Designing a nanobody against a MarR family regulator

The target is a MarR family transcriptional regulator from Sphingomonadales. Its site spans helices, strands and a loop, and is rich in arginine and lysine.

Target sequence: MNGDRLDQWTDKLVRYVRSGLPDLTNRQMAMVLLIYRTDGPHTVRGMAKVLAVTKPVVTRALTTLCKLGLARREIDTADRRSLYIRPTEAGTAFLRDLDSMTSPLPNGGSARLAIGSDGKSRS

Starting nanobody: QVQLVESGGGLVQAGGSLRLSCAASGNLGPIRVTGWYRQTPGSQRELVATILEEPGLPAGNTNYVDSVKGRFTISGDNAKNTVYLQMSSLKPEDTAVYYCNLIDFDEDGDSHYEYWGQGTQVTVSS

Predicted complex (target, then binder):
Amino acid sequence: MNGDRLDQWTDKLVRYVRSGLPDLTNRQMAMVLLIYRTDGPHTVRGMAKVLAVTKPVVTRALTTLCKLGLARREIDTADRRSLYIRPTEAGTAFLRDLDSMTSPLPNGGSARLAIGSDGKSRS
Amino acid sequence: QVQLVESGGGLVQAGGSLRLSCAASGNLGPIRVTGWYRQTPGSQRELVATILEEPGLPAGNTNYVDSVKGRFTISGDNAKNTVYLQMSSLKPEDTAVYYCNLIDFDEDGDSHYEYWGQGTQVTVSS
């Protein structure tokens, strides 16, 4: 199990970069996954704590995600004192597309990537 | 301290249009939720529309009460710290005093300060 995980990650990242999907930073990707895959409510403060970064760092990343349509802010309608970070339809589609890149392609012999030299995955 | 000034109210015939403006002055936080509320004599203020605005996003996140959907449009101009309510296909039932409300948030979205304008009269004659 030694280098296998890094080889699989390399293949996934190369596929992602080639996909034409928005090219997120690692921080932005982590935030997307937290928003969509963990229980809320999500806040800037909460994200800053989980990622061990400052609130301004989270806010800058969130602004980019919102421009891309992958997240949105929403006021708590019950008390009107809190802003939450919420999923979007486009963000759900983005993750569905990203997830499909972890599956073997039906014709996996079509591409020659040096990173696939261990022969486990083909792009 | 933040001050809100509403303008654009007036008398209009049914089917007509008006554009309300809410200009904010003072030290505004980075994230704002601006709303239009309306009130008739003897009733409580009711929400009409809201817009959430934040840095770097030219289009705000909007919400409307059902009775105005498709007729009213809320929008913002960050350069002027102003929010507009474009009212179209006006009905006599839209007659009210319209109030601007602003809730100001810091970057983490936890704190807020709430401000109200003085109101502007909209009268729709049949």
């Amino acid at each position: 199990m030694n280098g296998d995980r890094l080889d699989q990650w390399t293949d996934k990242l190369v596929r992602y970069v080639r996909s034409g999907l928005p090219d997120l930073t690692n921080r932005q990707m982590a935030m997307v996954l937290l928003i969509y895959r963990t229980d809320g409510p999500h806040t800037v403060r909460g994200m800053a704590k989980v990622l061990a970064v400052t609130k301004p760092v989270v806010t800058r990343a969130l602004t980019t995600l919102c421009k891309l349509g992958l997240a949105r802010r929403e006021i708590d309608t019950a008390d009107r004192r809190s802003l939450y970070i919420r999923p979007t339809e486009a963000g759900t589609a983005f993750l569905r597309d990203l997830d499909s890149m972890t599956s073997p392609l039906p014709n996996g012999g079509s591409a020659r990537l040096a990173i696939g030299s261990d022969g486990k995955s083909r792009s | 301290q933040v001050q809100l000034v509403e303008s654009g109210g007036g008398l209009v015939q049914a089917g007509g249009s008006l554009r309300l403006s809410c200009a904010a002055s003072g030290n505004l936080g980075p994230i704002r939720v601006t709303g239009w509320y309306r009130q008739t004599p003897g009733s409580q203020r009711e929400l009409v529309a809201t817009i959430l605005e934040e840095p770097g996003l030219p289009a705000g996140n909007t919400n409307y009460v059902d009775s105005v959907k498709g007729r009213f449009t809320i929008s913002g101009d960050n350069a002027k710290n102003t929010v507009y309510l474009q009212m179209s296909s006006l009905k006599p039932e839209d007659t009210a005093v319209y109030y601007c409300n602003l809730i100001d948030f810091d970057e983490d979205g936890d704190s807020h300060y709430e401000y109200w304008g003085q109101g502007t009269q909209v009268t729709v004659s049949s």

Every structure and binding effect described here is predicted by computer, not measured. Numbering runs sequentially along each chain, without an antibody scheme.

1. Problem: Binder Leu57, in CDR2, rests against target Cys66 and Lys67. What does phenylalanine in place of Leu57 do? Solution: The candidate underperforms the starting design in silico. The ring keeps both partners, but binder contacts with target Arg73, Glu74 and Leu83 are lost elsewhere, suggesting a shifted fit.

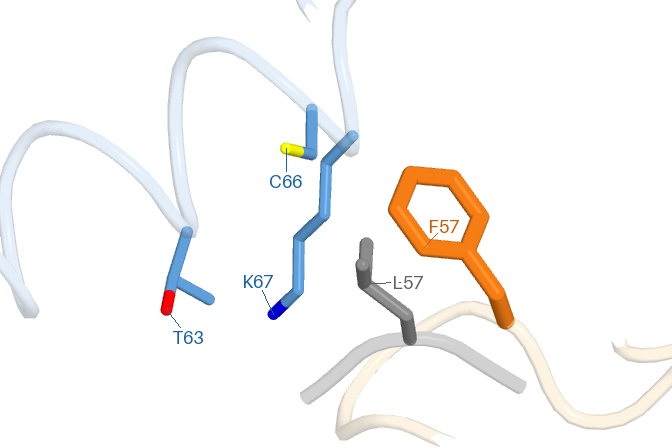
Phenylalanine (orange) in place of Leu57 (gray), with target Thr63, Cys66 and Lys67 (blue). These views use one predicted model apiece and draw its polar contacts as dashes; the discussion ignores those that don't recur across predictions.

2. Problem: Binder Ile31, in CDR1, touches target Arg73 and Leu83. How does threonine in place of Ile31 fare? Solution: It roughly ties the running best and is not kept. Threonine only grazes those residues; new contacts elsewhere may compensate.

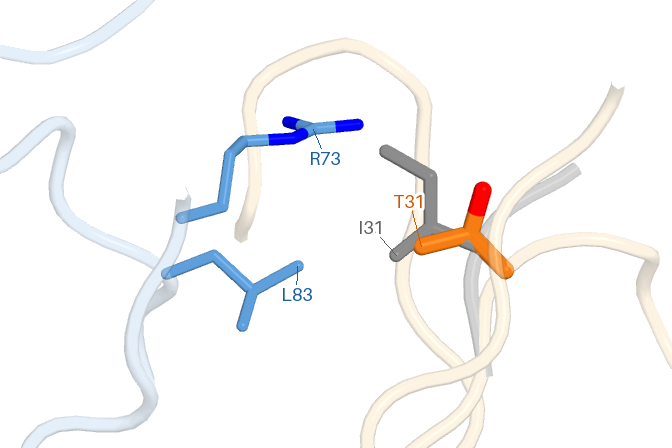
Threonine in place of Ile31, near target Arg73 and Leu83.

3. Problem: The backbone of binder Glu107, in CDR3, hydrogen-bonds to target Arg73. What about aspartate in place of Glu107? Solution: Computed performance hardly moves, so glutamate stays. Aspartate merely brushes target Thr59 and Arg73, suggesting the bond matters little.

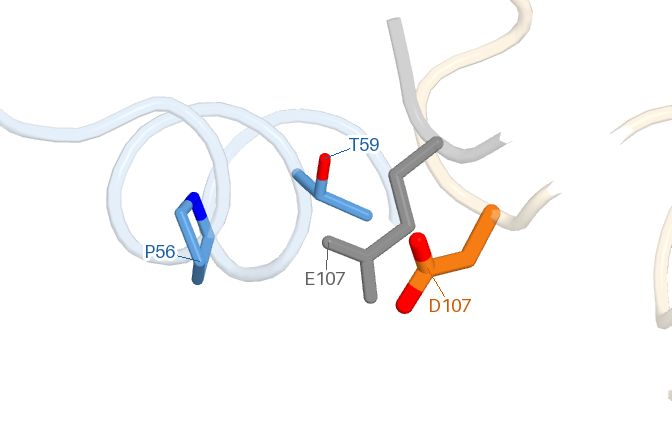
Aspartate in place of Glu107, near target Pro56 and Thr59.

4. Problem: Binder Asp108, in CDR3, skims target Val44 and Lys55. What follows from asparagine in place of Asp108? Solution: This candidate outperforms in silico and becomes the running best. Asparagine lies against target Lys55 and hydrogen-bonds to Thr59, perhaps because its amide can donate a hydrogen bond.

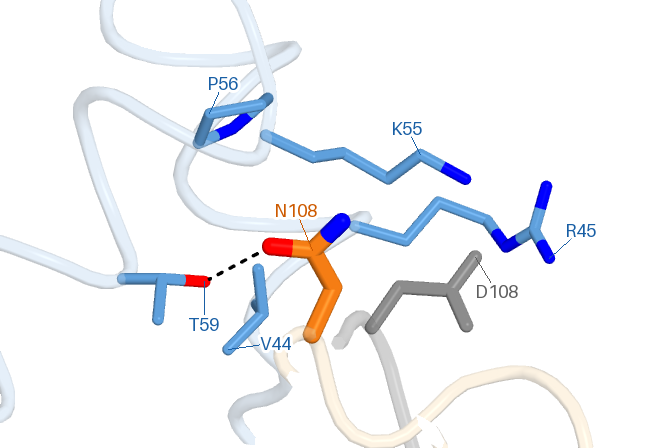
Asparagine in place of Asp108, near target Val44, Lys55 and Thr59.

5. Problem: Binder Asp110, in CDR3, forms salt bridges with target Arg45 and Lys55. How does tryptophan in place of Asp110 compare? Solution: In silico, it underperforms by a wide margin. The ring touches both residues but cannot pair with their charges, the likely cost.

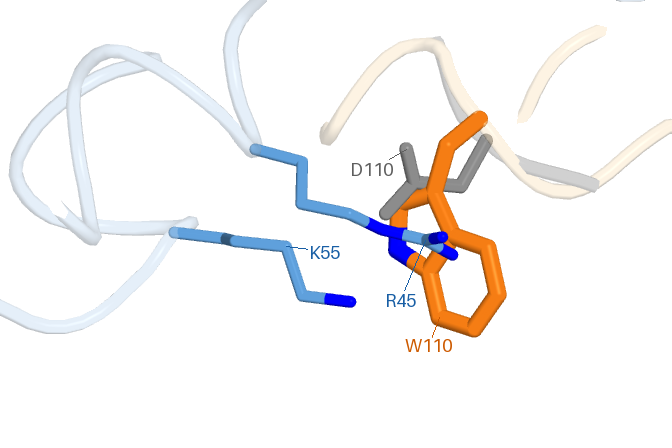
Tryptophan in place of Asp110, near target Arg45 and Lys55.

6. Problem: Binder Leu57 still meets target Cys66 and Lys67. What happens with tyrosine in place of Leu57? Solution: Tyrosine outperforms the running best in silico and is carried forward. It contacts target Arg72, while binder Glu54 and Gly56 gain hydrogen bonds to the backbones of target Arg73 and Lys67, respectively. Given phenylalanine's result, the hydroxyl may encourage this loop arrangement.

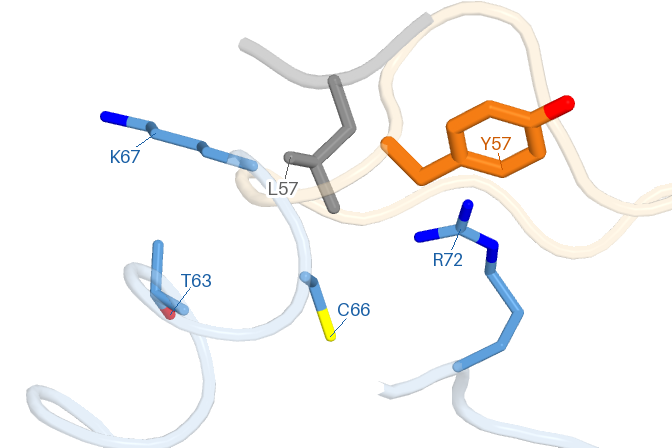
Tyrosine in place of Leu57, near target Cys66, Lys67 and Arg72.

7. Problem: Binder Ser111, in CDR3, has no lasting target contact. Does arginine in place of Ser111 matter? Solution: The prediction is about level, and serine stays. Arginine finds no partner either, which probably explains why.

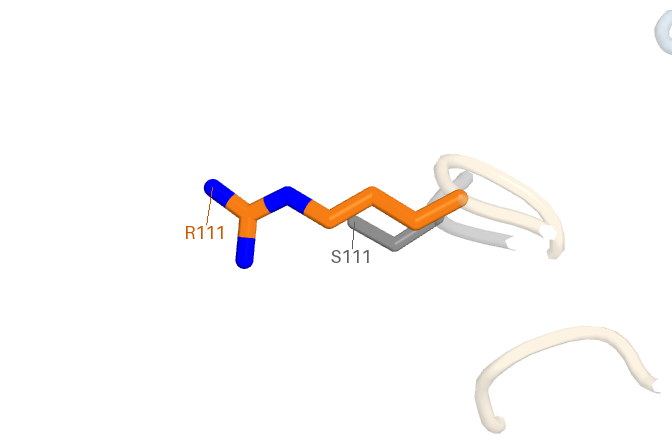
Arginine in place of Ser111, with no target residue close enough to draw.

8. Problem: Binder Gly109, in CDR3, scarcely reaches target Leu83. What does methionine in place of Gly109 bring? Solution: The candidate underperforms heavily in silico. Methionine presses against target Val44, Arg73 and Leu83, while binder Asn101 loses its hydrogen bond to target Arg80. The loop may need glycine's small size or flexibility.

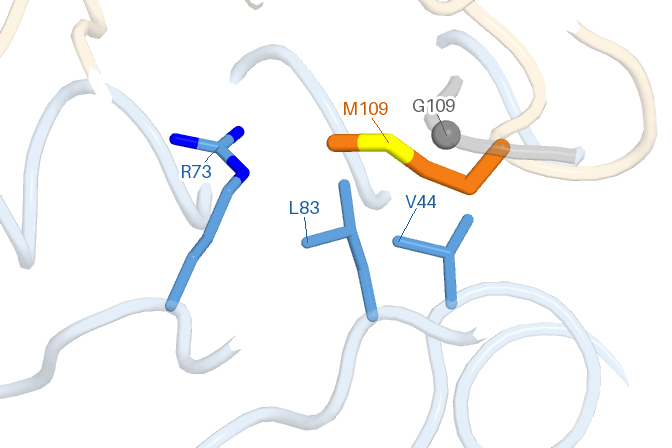
Methionine in place of Gly109, near target Val44, Arg73 and Leu83.

9. Problem: Binder His112, in CDR3, leans on and hydrogen-bonds to target Arg81. What about valine in place of His112? Solution: Valine underperforms the running best in silico. It loses hold of that arginine, plausibly because it is shorter and nonpolar, and hydrogen bonds to target Arg73 and Arg80 disappear elsewhere.

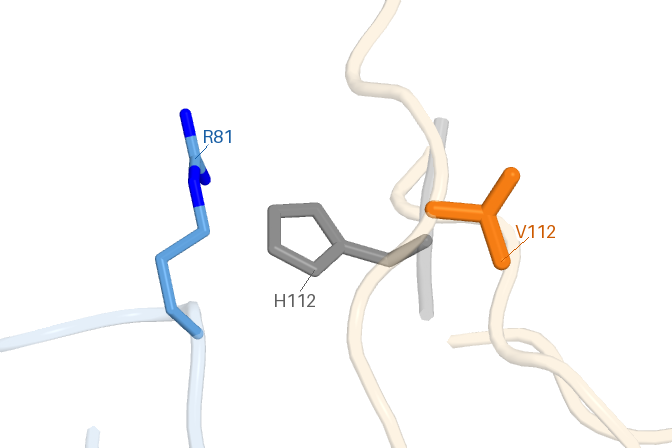
Valine in place of His112, near target Arg81.

10. Problem: Binder Asn108 touches target Lys55 and Pro56 and hydrogen-bonds to Thr59; binder Glu53 (CDR2) and Ser111 lack steady partners. How do glutamine in place of Glu53, phenylalanine in place of Asn108 and arginine in place of Ser111 fare? Solution: Together they underperform in silico. Phenylalanine keeps the packing without the hydrogen bond, and the other two remain unengaged. Making the binder more positive may suit this basic site poorly, but no single cause is isolated.

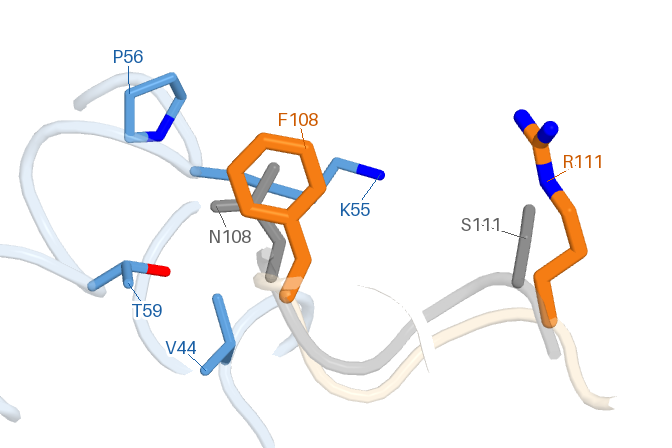
Phenylalanine in place of Asn108 and arginine in place of Ser111, with target Lys55, Pro56 and Thr59.

11. Problem: Binder Glu54 holds target Arg73 by a salt bridge and a hydrogen bond to its backbone. Binder Gly109 grazes target Leu83, and binder Asp110 pairs with target Arg45 and Lys55. What comes of aspartate in place of Glu54, histidine in place of Gly109 and threonine in place of Asp110? Solution: This combination underperforms in silico. Aspartate keeps the bridge but loses the backbone bond, histidine meets target Val44, Arg73 and Leu83, and threonine forfeits the charge pairing. Any of these could contribute.

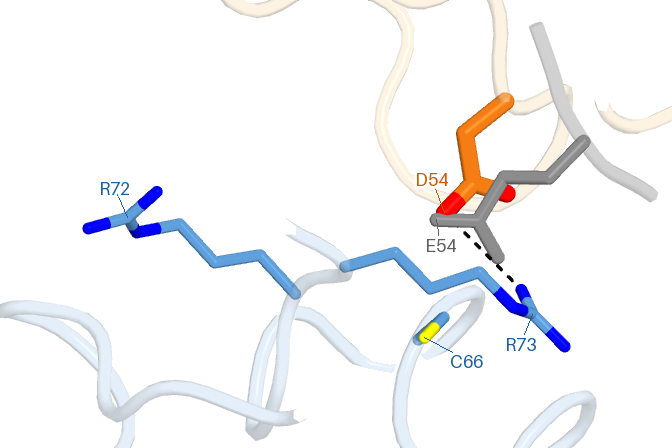
Aspartate in place of Glu54, near target Cys66, Arg72 and Arg73.

12. Problem: Binder Glu107 now only brushes target Pro56 and Thr59. What does aspartate in place of Glu107 do in this setting? Solution: It about matches the running best in silico and is not adopted. Aspartate skims target Thr59, so neither acid seems to contribute much.

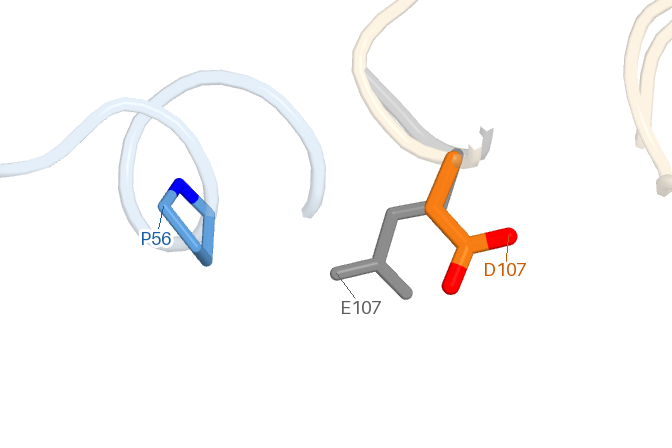
Aspartate in place of Glu107, near target Pro56.

13. Problem: Binder Asn108 contacts target Lys55, Pro56 and Thr59, binder Asp110 bridges target Arg45 and Lys55, and binder Tyr113 (CDR3) has no steady partner. How do phenylalanine in place of Asn108, glutamate in place of Asp110 and glutamate in place of Tyr113 compare? Solution: The trio outperforms in silico and becomes the running best. Phenylalanine covers target Val44, Lys55 and Pro56, binder Glu110 preserves the bridges, and Glu113 stays unengaged. Extra negative charge may help, though the credit cannot be divided.

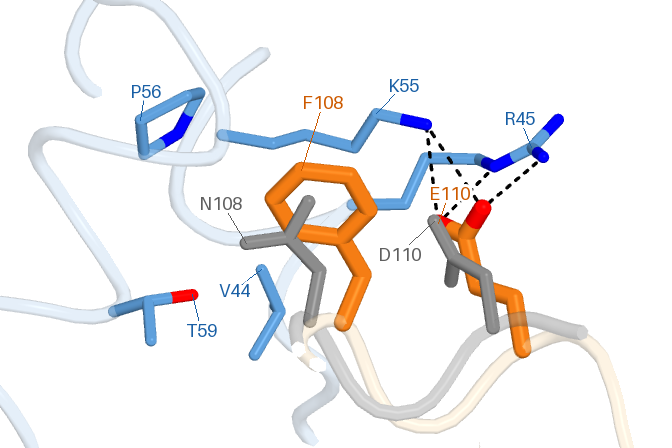
Phenylalanine in place of Asn108 and glutamate in place of Asp110, near target Val44, Arg45, Lys55 and Pro56.

14. Problem: Binder Tyr57 now has no persistent target contact. What happens with leucine in place of Tyr57? Solution: The reversal underperforms in silico. Leucine touches target Lys67, but the hydrogen bonds from binder Glu54 and Gly56 to the target's backbone vanish, suggesting that tyrosine supports them indirectly.

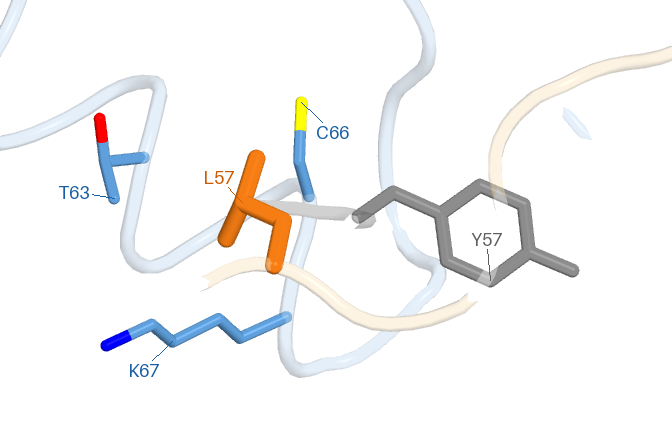
Leucine in place of Tyr57, near target Thr63, Cys66 and Lys67.

15. Problem: Binder Glu54 engages target Cys66 and Arg73, binder Glu107 grazes target Thr59 and Arg73, and binder Phe108 covers target Val44, Lys55 and Pro56. What about serine in place of Glu54, tyrosine in place of Glu107 and leucine in place of Phe108? Solution: In silico, the candidate greatly underperforms the running best. Serine touches target Arg73 without a salt bridge, tyrosine meets target Pro56 and Thr59, and leucine misses target Val44. Losing two acids may outweigh the new packing.

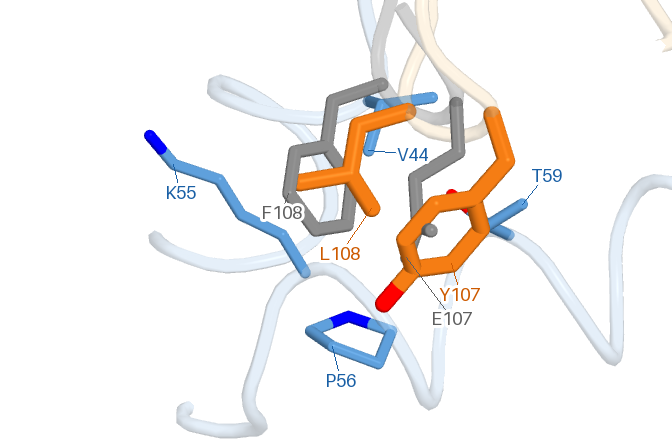
Leucine in place of Phe108 and tyrosine in place of Glu107, near target Val44, Lys55, Pro56 and Thr59.

The best design overall is candidate 13, carrying Tyr57, Phe108, Glu110 and Glu113. It far outperforms the start in silico, although its predicted interface is only moderately confident.

Final sequence: QVQLVESGGGLVQAGGSLRLSCAASGNLGPIRVTGWYRQTPGSQRELVATILEEPGYPAGNTNYVDSVKGRFTISGDNAKNTVYLQMSSLKPEDTAVYYCNLIDFDEFGESHEEYWGQGTQVTVSS

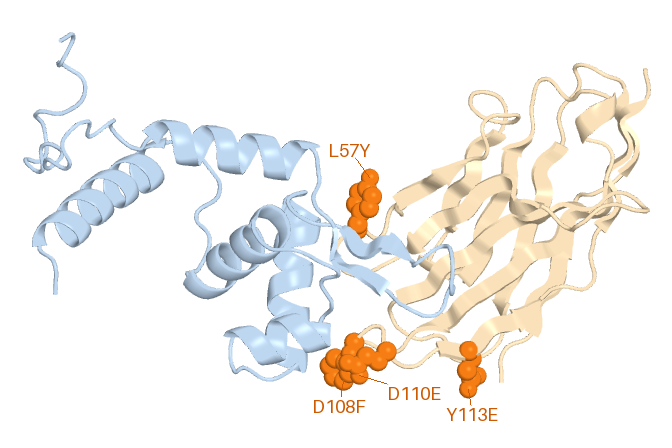
The final complex, with the target pale blue, the binder pale orange and side chains that differ from the start as orange spheres.

The predictions favor acids facing this target's basic residues: binder Glu54 at target Arg73, an acid at binder position 110 by target Arg45 and Lys55, and binder Glu114 at target Arg80. Nonpolar packing comes from binder Phe108 over target Val44, Lys55 and Pro56, and binder Phe105 against target Ile75, Arg81 and Leu83. Binder Phe105 and Glu114 are untested, and Phe108 is favored only in combination.

On the binder, the predictions also favor tyrosine at 57, glycine at 109 and histidine at 112. They argue against bulk at 109, against removing the acid at 110 and, less certainly, against making the binder more positive.